Student: What surface does this nanobody cover on its target, a CENP-V/GFA domain-containing protein from Penicillium?

Target sequence: MMTGSCLCNANKYQIEEKNIIRKITCHCARCRKISGGWSTTNLVVQKEGFKLTSTSTWQTLVPGLSHATSTFNPSLPDKRHGHICFCRHCGSVMYREAEVDGFRDLYFVPVGSLDDIDYVREMKEEEWY

Starting nanobody: QVQLVESGGGLVQAGGSLRLSCAASGRTSSTFAYGWFRQAPGKEREFVAAILVYNNYPYYADSVKGRFTISRDNAKNTVYLQMNSLKPEDTAVYYCAAIVRLTFEFGVEDFDYWGQGTQVTVSS

The predicted pose of the binder on its target:
């Protein structure tokens, strides 16, 4: 059982380790802007293993950016959206999600919000650009 | 590395059925998705179907929806493409492919490993 929180501790969560499927660092322009750094590193977690344990007052979903590139059917509209969930007091990103069929049961949880990151440092990491 | 070997291709009459198999070997534990592509003579390789490993969610090209079914046998590391109600325009070399990174995109450029292909010929 892993735990995480925002900077001000108004929001806290738990992650069941069995529901972590990947660790991903993304270097794309959107992720640079979301983090304010060179990249974002996230755990990809099945929603069933993610639980907000202190959802007291201030969690706002903001429509975020998704990878809007076409898939296997270029005739479909590719205006796919995502949501960035963050603490409205301190701004810490808690998770992101994508409105893409097949992926709606996943959260992307920034590793920087984990209370103890030592276990995650040793996990194999997938690189995105 | 992931190695992919297709089988099950052949000649079939229009309206018939074939089942393609793709045996995956090597470092398959990090595979995120498998897909099928096809290439007819003089045409670009086109997407047919994909399946996500973590939840078996399937995707299909519009031209094959309702006729083709992608599935997996995780114990055998094998991906299947059941092709029903075949048409002459389904004639192509069919390729199995794998992605080893998480992506929302299933274009030709997104797949990391490819099989050598199996011929499917549908006669009228």
């Amino acid at each position: 059982m892993m735990t995480g929180s925002c900077l001000c501790n108004a929001n806290k969560y738990q992650i069941e380790e069995k529901n972590i499927i990947r660790k991903i660092t993304c270097h794309c322009a959107r992720c640079r802007k979301i983090s304010g750094g060179w990249s974002t590193t996230n755990l990809v977690v099945q929603k069933e293993g993610f639980k907000l344990t202190s959802t007291s007052t201030w969690q706002t979903l903001v429509p975020g950016l998704s990878h809007a590139t076409s898939t296997f059917n270029p005739s479909l509209p590719d205006k796919r959206h995502g949501h960035i969930c963050f603490c409205r007091h301190c701004g810490s990103v808690m998770y992101r999600e994508a409105e893409v069929d097949g992926f709606r049961d996943l959260y992307f949880v920034p590793v920087g919000s984990l209370d103890d990151i030592d276990y995650v440092r040793e996990m194999k990491e997938e690189e995105w650009y | 590395q992931v190695q992919l070997v297709e089988s099950g291709g052949g000649l079939v009459q229009a309206g018939g059925s074939l089942r393609l198999s793709c045996a995956a070997s090597g470092r398959t534990s990090s595979t995120f998705a498998y897909g099928w592509f096809r290439q007819a003579p003089g045409k670009e390789r086109e997407f047919v179907a994909a399946i996500l490993v973590y939840n078996n969610y399937p995707y299909y090209a519009d031209s094959v929806k309702g006729r083709f079914t992608i599935s997996r046998d995780n114990a055998k590391n094998t991906v299947y493409l059941q092709m029903n109600s075949l048409k002459p325009e389904d004639t192509a070399v069919y390729y199995c492919a794998a992605i080893v990174r998480l992506t929302f995109e299933f274009g030709v450029e997104d797949f990391d490993y490819w099989g050598q292909g199996t011929q499917v010929t549908v006669s009228s």

Tutor: It covers a largely hydrophobic patch of strands, including I24, V44, L106 and W128, and the neighbouring loops that carry F72 and D101, G102 and F103. Numbering runs sequentially along each chain, with no antibody scheme. All structures and effects on binding here are computed, and none is measured.

Student: What happens when the binder takes F to I at position 32 and T to V at position 103?

Tutor: Predicted affinity falls sharply. Binder F32, in CDR1, rests against target F103, while binder T103, in CDR3, only grazes target F103 and W128. The model cannot place the variant confidently, so its contacts are unknown. Losing an aromatic ring may matter, but the two changes cannot be separated.

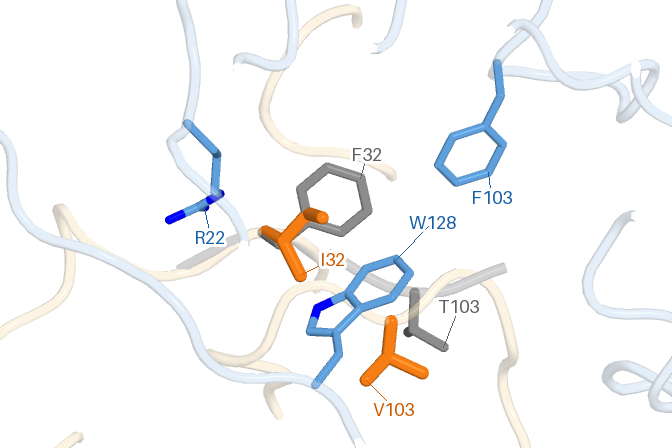
F to I at position 32 and T to V at position 103, laid onto the earlier pose near target R22, F103 and W128, with old side chains gray, new ones orange and target residues blue. Throughout, dashed lines are the polar contacts of just the one model drawn; the text goes by what most predictions agree on, which may be fewer bonds.

Student: Back on the starting design, what about Y to R at position 59 and L to I at position 102?

Tutor: That design is far less likely to bind, by the model. Binder Y59, in CDR2, hydrogen bonds to the backbone of target D101. Binder L102, in CDR3, nestles among target I24, V44, F103 and W128, with backbone hydrogen bonds to E126 and W128. No reliable pose emerges. Isoleucine branches closer to the backbone and may fit less well, or arginine may fail to replace the tyrosine's bond.

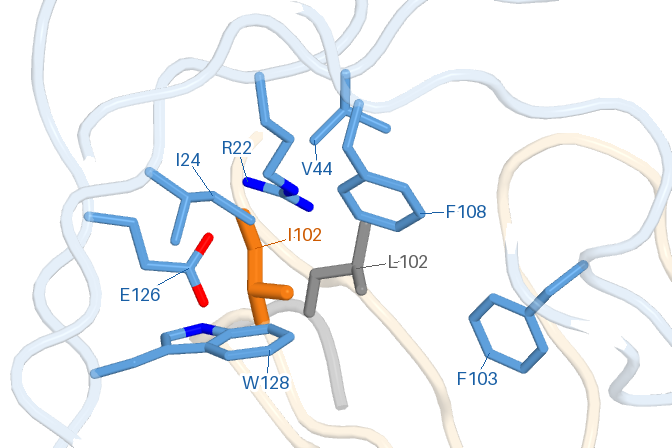
L to I at position 102, laid onto the earlier pose among target I24, V44, F103 and W128.

Student: And N to A at position 55 with Y to F at position 57?

Tutor: The modelled interaction gets much weaker. In the binder's CDR2, N55 hydrogen bonds to the backbone of target G102, and Y57 lies against target D101 and G102. The new pose is uncertain, but alanine's side chain cannot make that bond, and phenylalanine lacks a hydroxyl that may suit this polar loop.

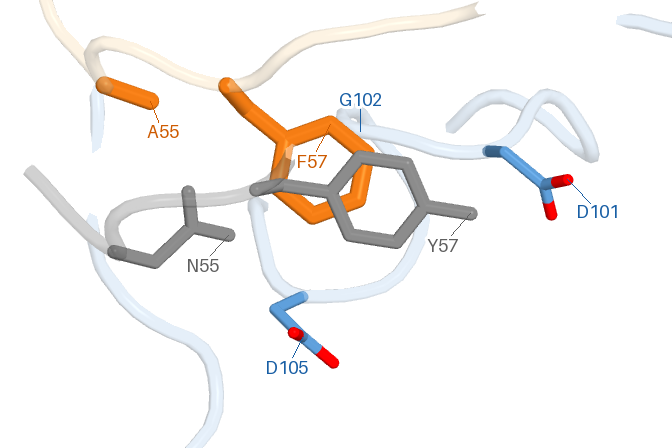
N to A at position 55 and Y to F at position 57, beside target D101, G102 and D105.

Student: How about Y to R at position 54 and N to Y at position 55?

Tutor: The design is predicted to bind far more weakly. Binder Y54, also in CDR2, lies against target I21, D105 and L106, and hydrogen bonds to D105 and the G102 backbone. Arginine could in principle pair with an aspartate, yet no dependable pose appears. Replacing both neighbours probably disrupts their shared hold on target G102.

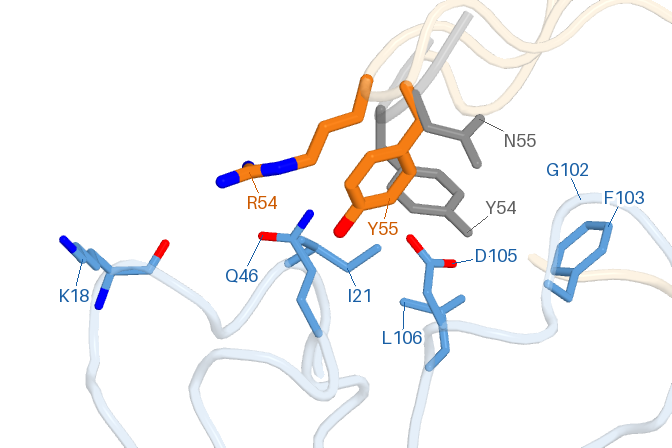
Y to R at position 54 and N to Y at position 55, laid onto the earlier pose near target I21, G102, D105 and L106.

Student: Suppose the changes are L to G at position 52 and N to K at position 55?

Tutor: Predicted affinity drops steeply. Binder L52, in CDR2, leans on target G102 and F103. With the pose unresolved, I can only infer that glycine leaves a gap, or that long, flexible lysine misses the backbone bond that asparagine makes.

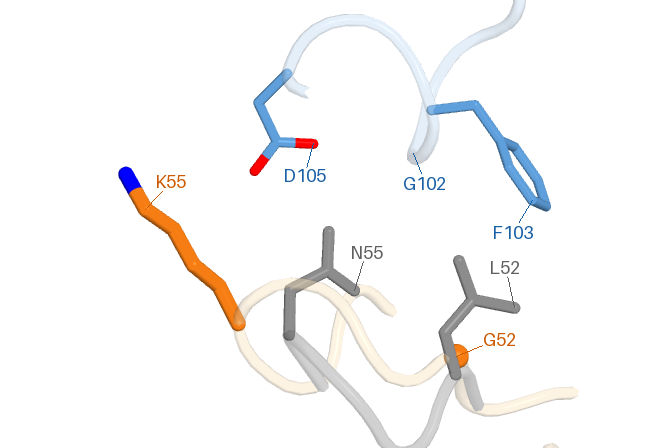
L to G at position 52 and N to K at position 55, laid onto the earlier pose near target G102, F103 and D105.

Student: What does N to F at position 55 do alongside Y to F at position 57?

Tutor: By the model, binding becomes much less likely. Both binder side chains lose their polar groups beside target D101 and G102, and the placement is again unreliable. Small, aromatic and charged replacements for binder N55 all fare poorly, which suggests its hydrogen bond matters, though each comes with another change.

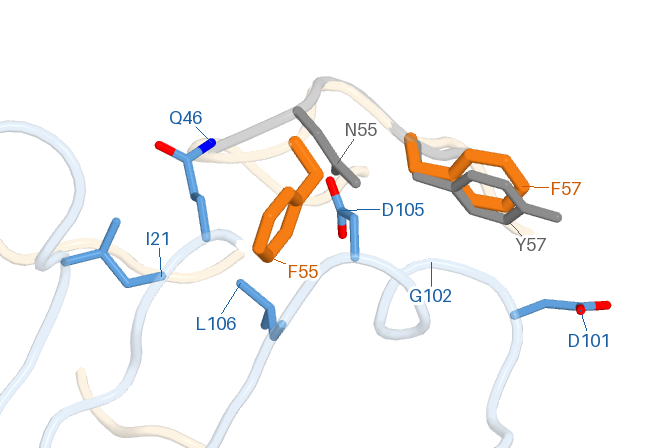
N to F at position 55 and Y to F at position 57, laid onto the earlier pose near target D101, G102 and D105.

Student: And I to L at position 99 with L to F at position 102?

Tutor: This design is predicted to bind more tightly, and it becomes the running best. Binder position 99, in CDR3, has no consistent target contact before or after. Binder F102 keeps the leucine's packing partners and also reaches target R22, L106 and F108. Its backbone bond to target E126 stays, while the one to W128 goes, as does binder R101's packing against E126. The larger ring probably fills the hydrophobic pocket better, though position 99 could contribute indirectly.

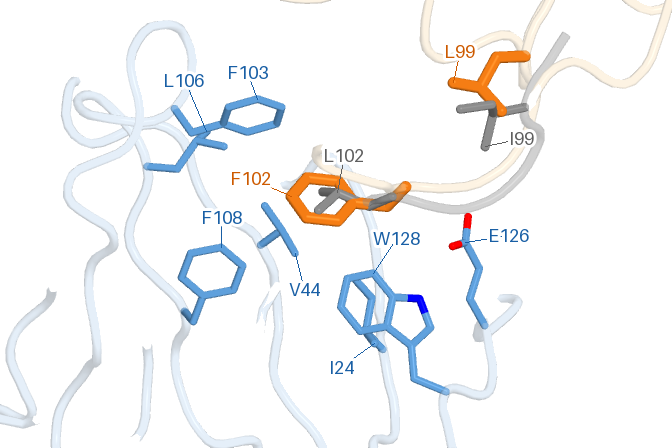
I to L at position 99 and L to F at position 102, with target I24, V44, F103, L106, F108 and W128.

Student: Keeping L99 and F102, what about F to G at position 104 and F to T at position 106?

Tutor: The modelled interaction weakens greatly. In the running best, binder F104 sits against target F72 and F103, and its backbone hydrogen bonds to N73. Binder F106 only brushes target F103. The variant finds no convincing pose, plausibly because CDR3 loses hydrophobic bulk and glycine loosens the loop.

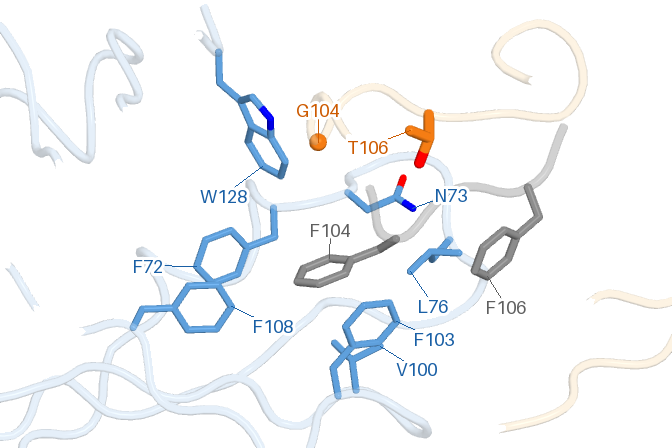
F to G at position 104 and F to T at position 106, laid onto the earlier pose near target F72, N73 and F103.

Student: What if the running best takes Y to L at position 54 and F to V at position 104?

Tutor: Predicted affinity falls a long way. Binder Y54 now touches target Q46 as well as its earlier partners. Leucine cannot offer its hydroxyl, and valine has less reach than binder F104 toward target F72 and F103. No pose is trustworthy, but hydrophobic character alone seems insufficient in at least one of these places.

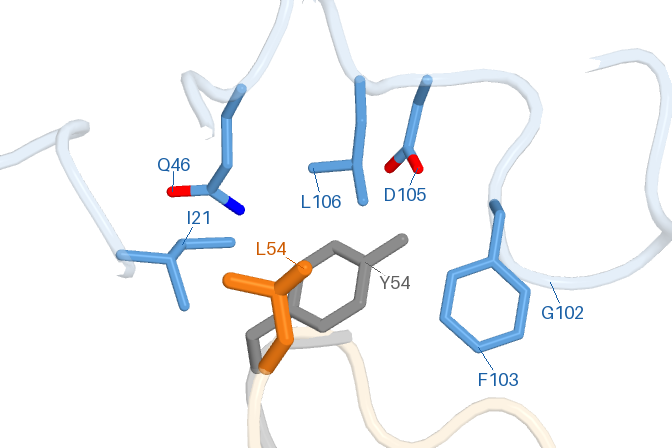
Y to L at position 54, laid onto the earlier pose near target I21, Q46, G102, D105 and L106.

Student: And Y to N at position 57 with T to L at position 103?

Tutor: It is predicted to bind much more weakly, with no secure placement. Asparagine lacks the broad ring that binder Y57 lays over target D101 and G102. Binder T103 scarcely meets the target, so its contacts give little clue to what leucine does.

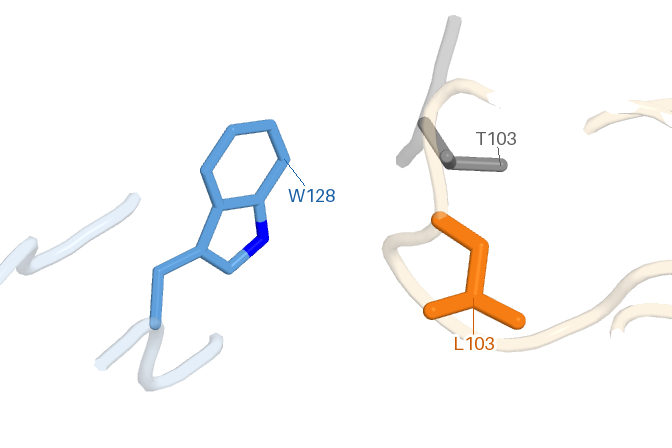
T to L at position 103, laid onto the earlier pose beside target W128.

Student: How do L to I at position 52 and Y to N at position 59 fare?

Tutor: The model makes this design far less likely to bind. In the running best, binder Y59 both rests on target D101 and bonds to its backbone. Asparagine may be too short for that, and isoleucine may sit differently from binder L52 against target G102 and F103. The pose is too uncertain to tell.

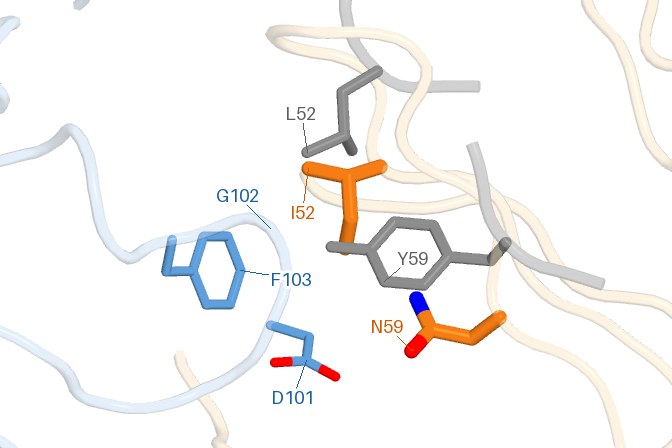
L to I at position 52 and Y to N at position 59, near target D101, G102 and F103.

Student: What about Y to L at position 57 and F to L at position 102?

Tutor: The modelled interaction is much weaker, and the pose is unresolved. Going back to leucine presumably gives up binder F102's extra reach. Yet the starting design holds a pose with L102, which casts suspicion on losing binder Y57's ring over the target loop.

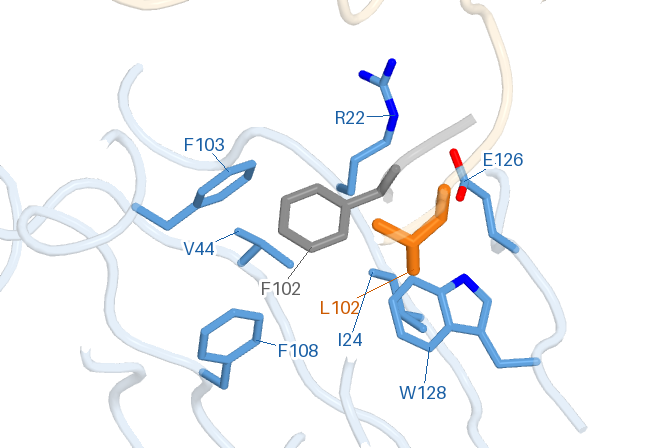
F to L at position 102, laid onto the earlier pose among target I24, V44, F103, F108 and W128.

Student: And Y to P at position 59 with F to S at position 102?

Tutor: Predicted affinity plunges, and no reliable pose remains. Proline cannot donate a hydrogen bond to target D101 and may distort the binder's backbone. Small, polar serine would leave the pocket around target I24, V44 and F108 mostly empty. Either could be enough.

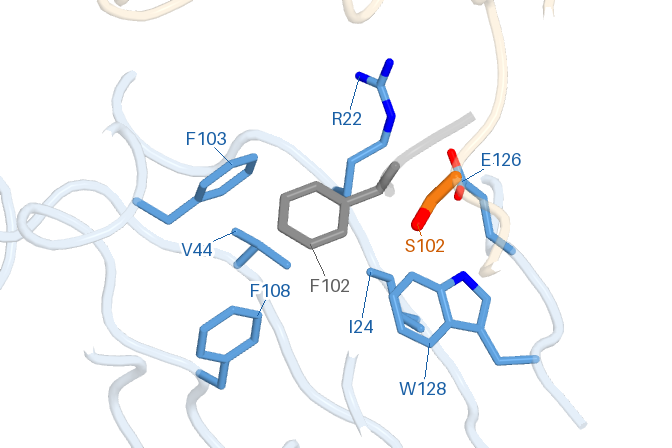
F to S at position 102, laid onto the earlier pose among target I24, V44, F103, F108 and W128.

Student: What comes of Y to F at position 59 and R to L at position 101?

Tutor: The design is predicted to bind far more weakly. Here the contacts can be read: binder F59 still rests on target D101 but loses the hydrogen bond. In CDR3, binder L101 sits against target E126, which the arginine only skims. Binder F104 gains packing against target R80, and binder E105 a salt bridge to it. These gains evidently do not compensate, perhaps for the missing hydroxyl, perhaps for the lost positive charge near E126.

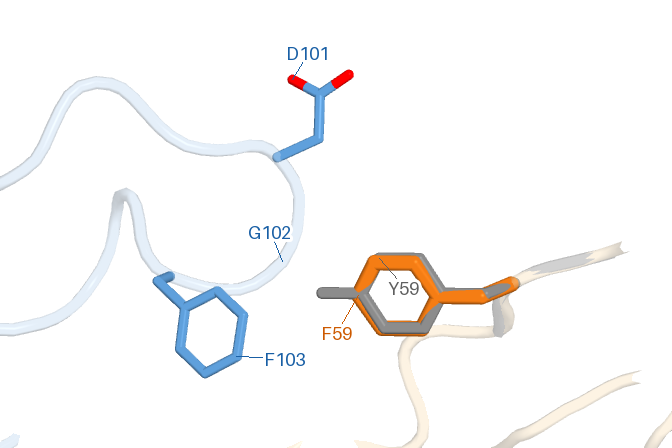
Y to F at position 59, beside target D101, G102 and F103.

Student: How about Y to I at position 54 and F to P at position 104?

Tutor: Binding is much less likely, by the model, and the placement is doubtful. Isoleucine lacks the ring and hydroxyl that binder Y54 presents around target L106 and D105. Proline removes binder F104's aromatic ring and its backbone NH, which could upset the bond to target N73.

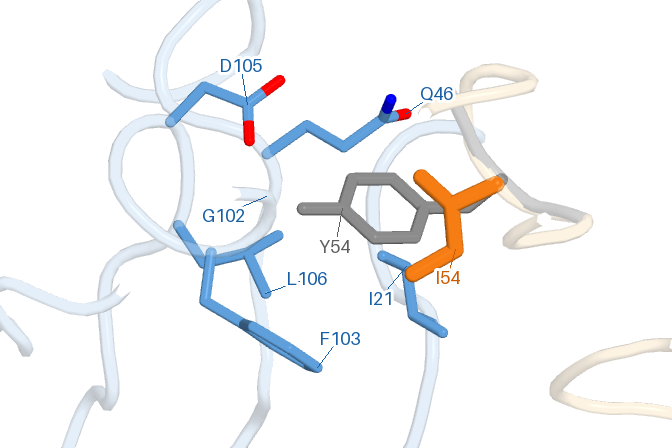
Y to I at position 54, laid onto the earlier pose near target I21, Q46, G102, D105 and L106.

Student: And Y to Q at position 57 with Y to N at position 59?

Tutor: The modelled interaction gets far weaker, with no dependable pose. Both amides can hydrogen bond, so polarity alone appears inadequate. The binder's tyrosines probably also supply the reach and flat surface needed against target D101 and G102.

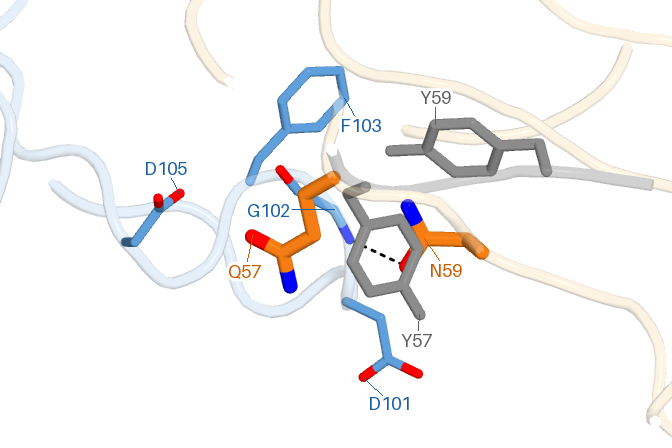
Y to Q at position 57 and Y to N at position 59, near target D101 and G102.

Student: What about S to R at position 30 and T to S at position 103?

Tutor: Predicted affinity rises, making this the running best. Binder R30, in CDR1, keeps the serine's backbone hydrogen bond to target R22, packs against that residue and forms a salt bridge with target E126. It also brings its positive charge close to R22's, a cost the bridge may offset. Binder S103 touches the target as lightly as threonine does. Nearby, binder F104 gains packing against target A98 and W128, and binder F106 settles against target F103. Neither change is tested alone, so the credit cannot be assigned.

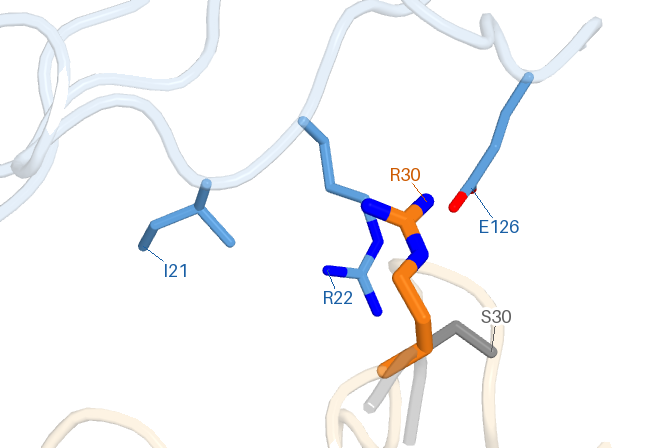
S to R at position 30, near target I21, R22 and E126.

Student: Which design is best overall?

Tutor: That one, with R30, L99, F102 and S103. It is predicted to bind far more tightly than the start, and the model is confident in its interface.

Best design: QVQLVESGGGLVQAGGSLRLSCAASGRTSRTFAYGWFRQAPGKEREFVAAILVYNNYPYYADSVKGRFTISRDNAKNTVYLQMNSLKPEDTAVYYCAALVRFSFEFGVEDFDYWGQGTQVTVSS

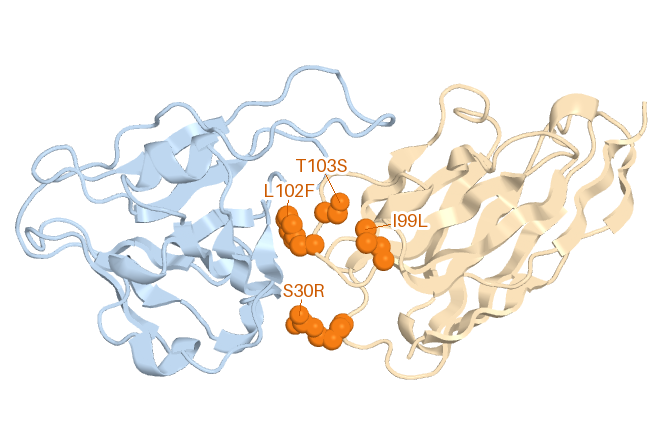
The final complex, with the target pale blue, the binder pale orange and the side chains that differ from the start as orange spheres.

Student: So what does this target want from a binder?

Tutor: The predictions favor a large hydrophobic ring at binder position 102, in the pocket lined by target I24, V44, F103, L106, F108 and W128. They also favor keeping binder F32, L52, F104 and F106 around target F103. Along the target's D101 and G102, they favor binder Y54, N55, Y57 and Y59, which together supply flat rings and hydrogen bonds to the exposed backbone. Arginine at binder position 30 appears to suit target E126, and a small polar side chain appears to suit binder position 103.

The predictions discourage shrinking the aromatic residues, stripping CDR2 of its polar groups, or putting glycine or proline at contact positions. Because every change comes in a pair, these preferences for individual positions remain inferences.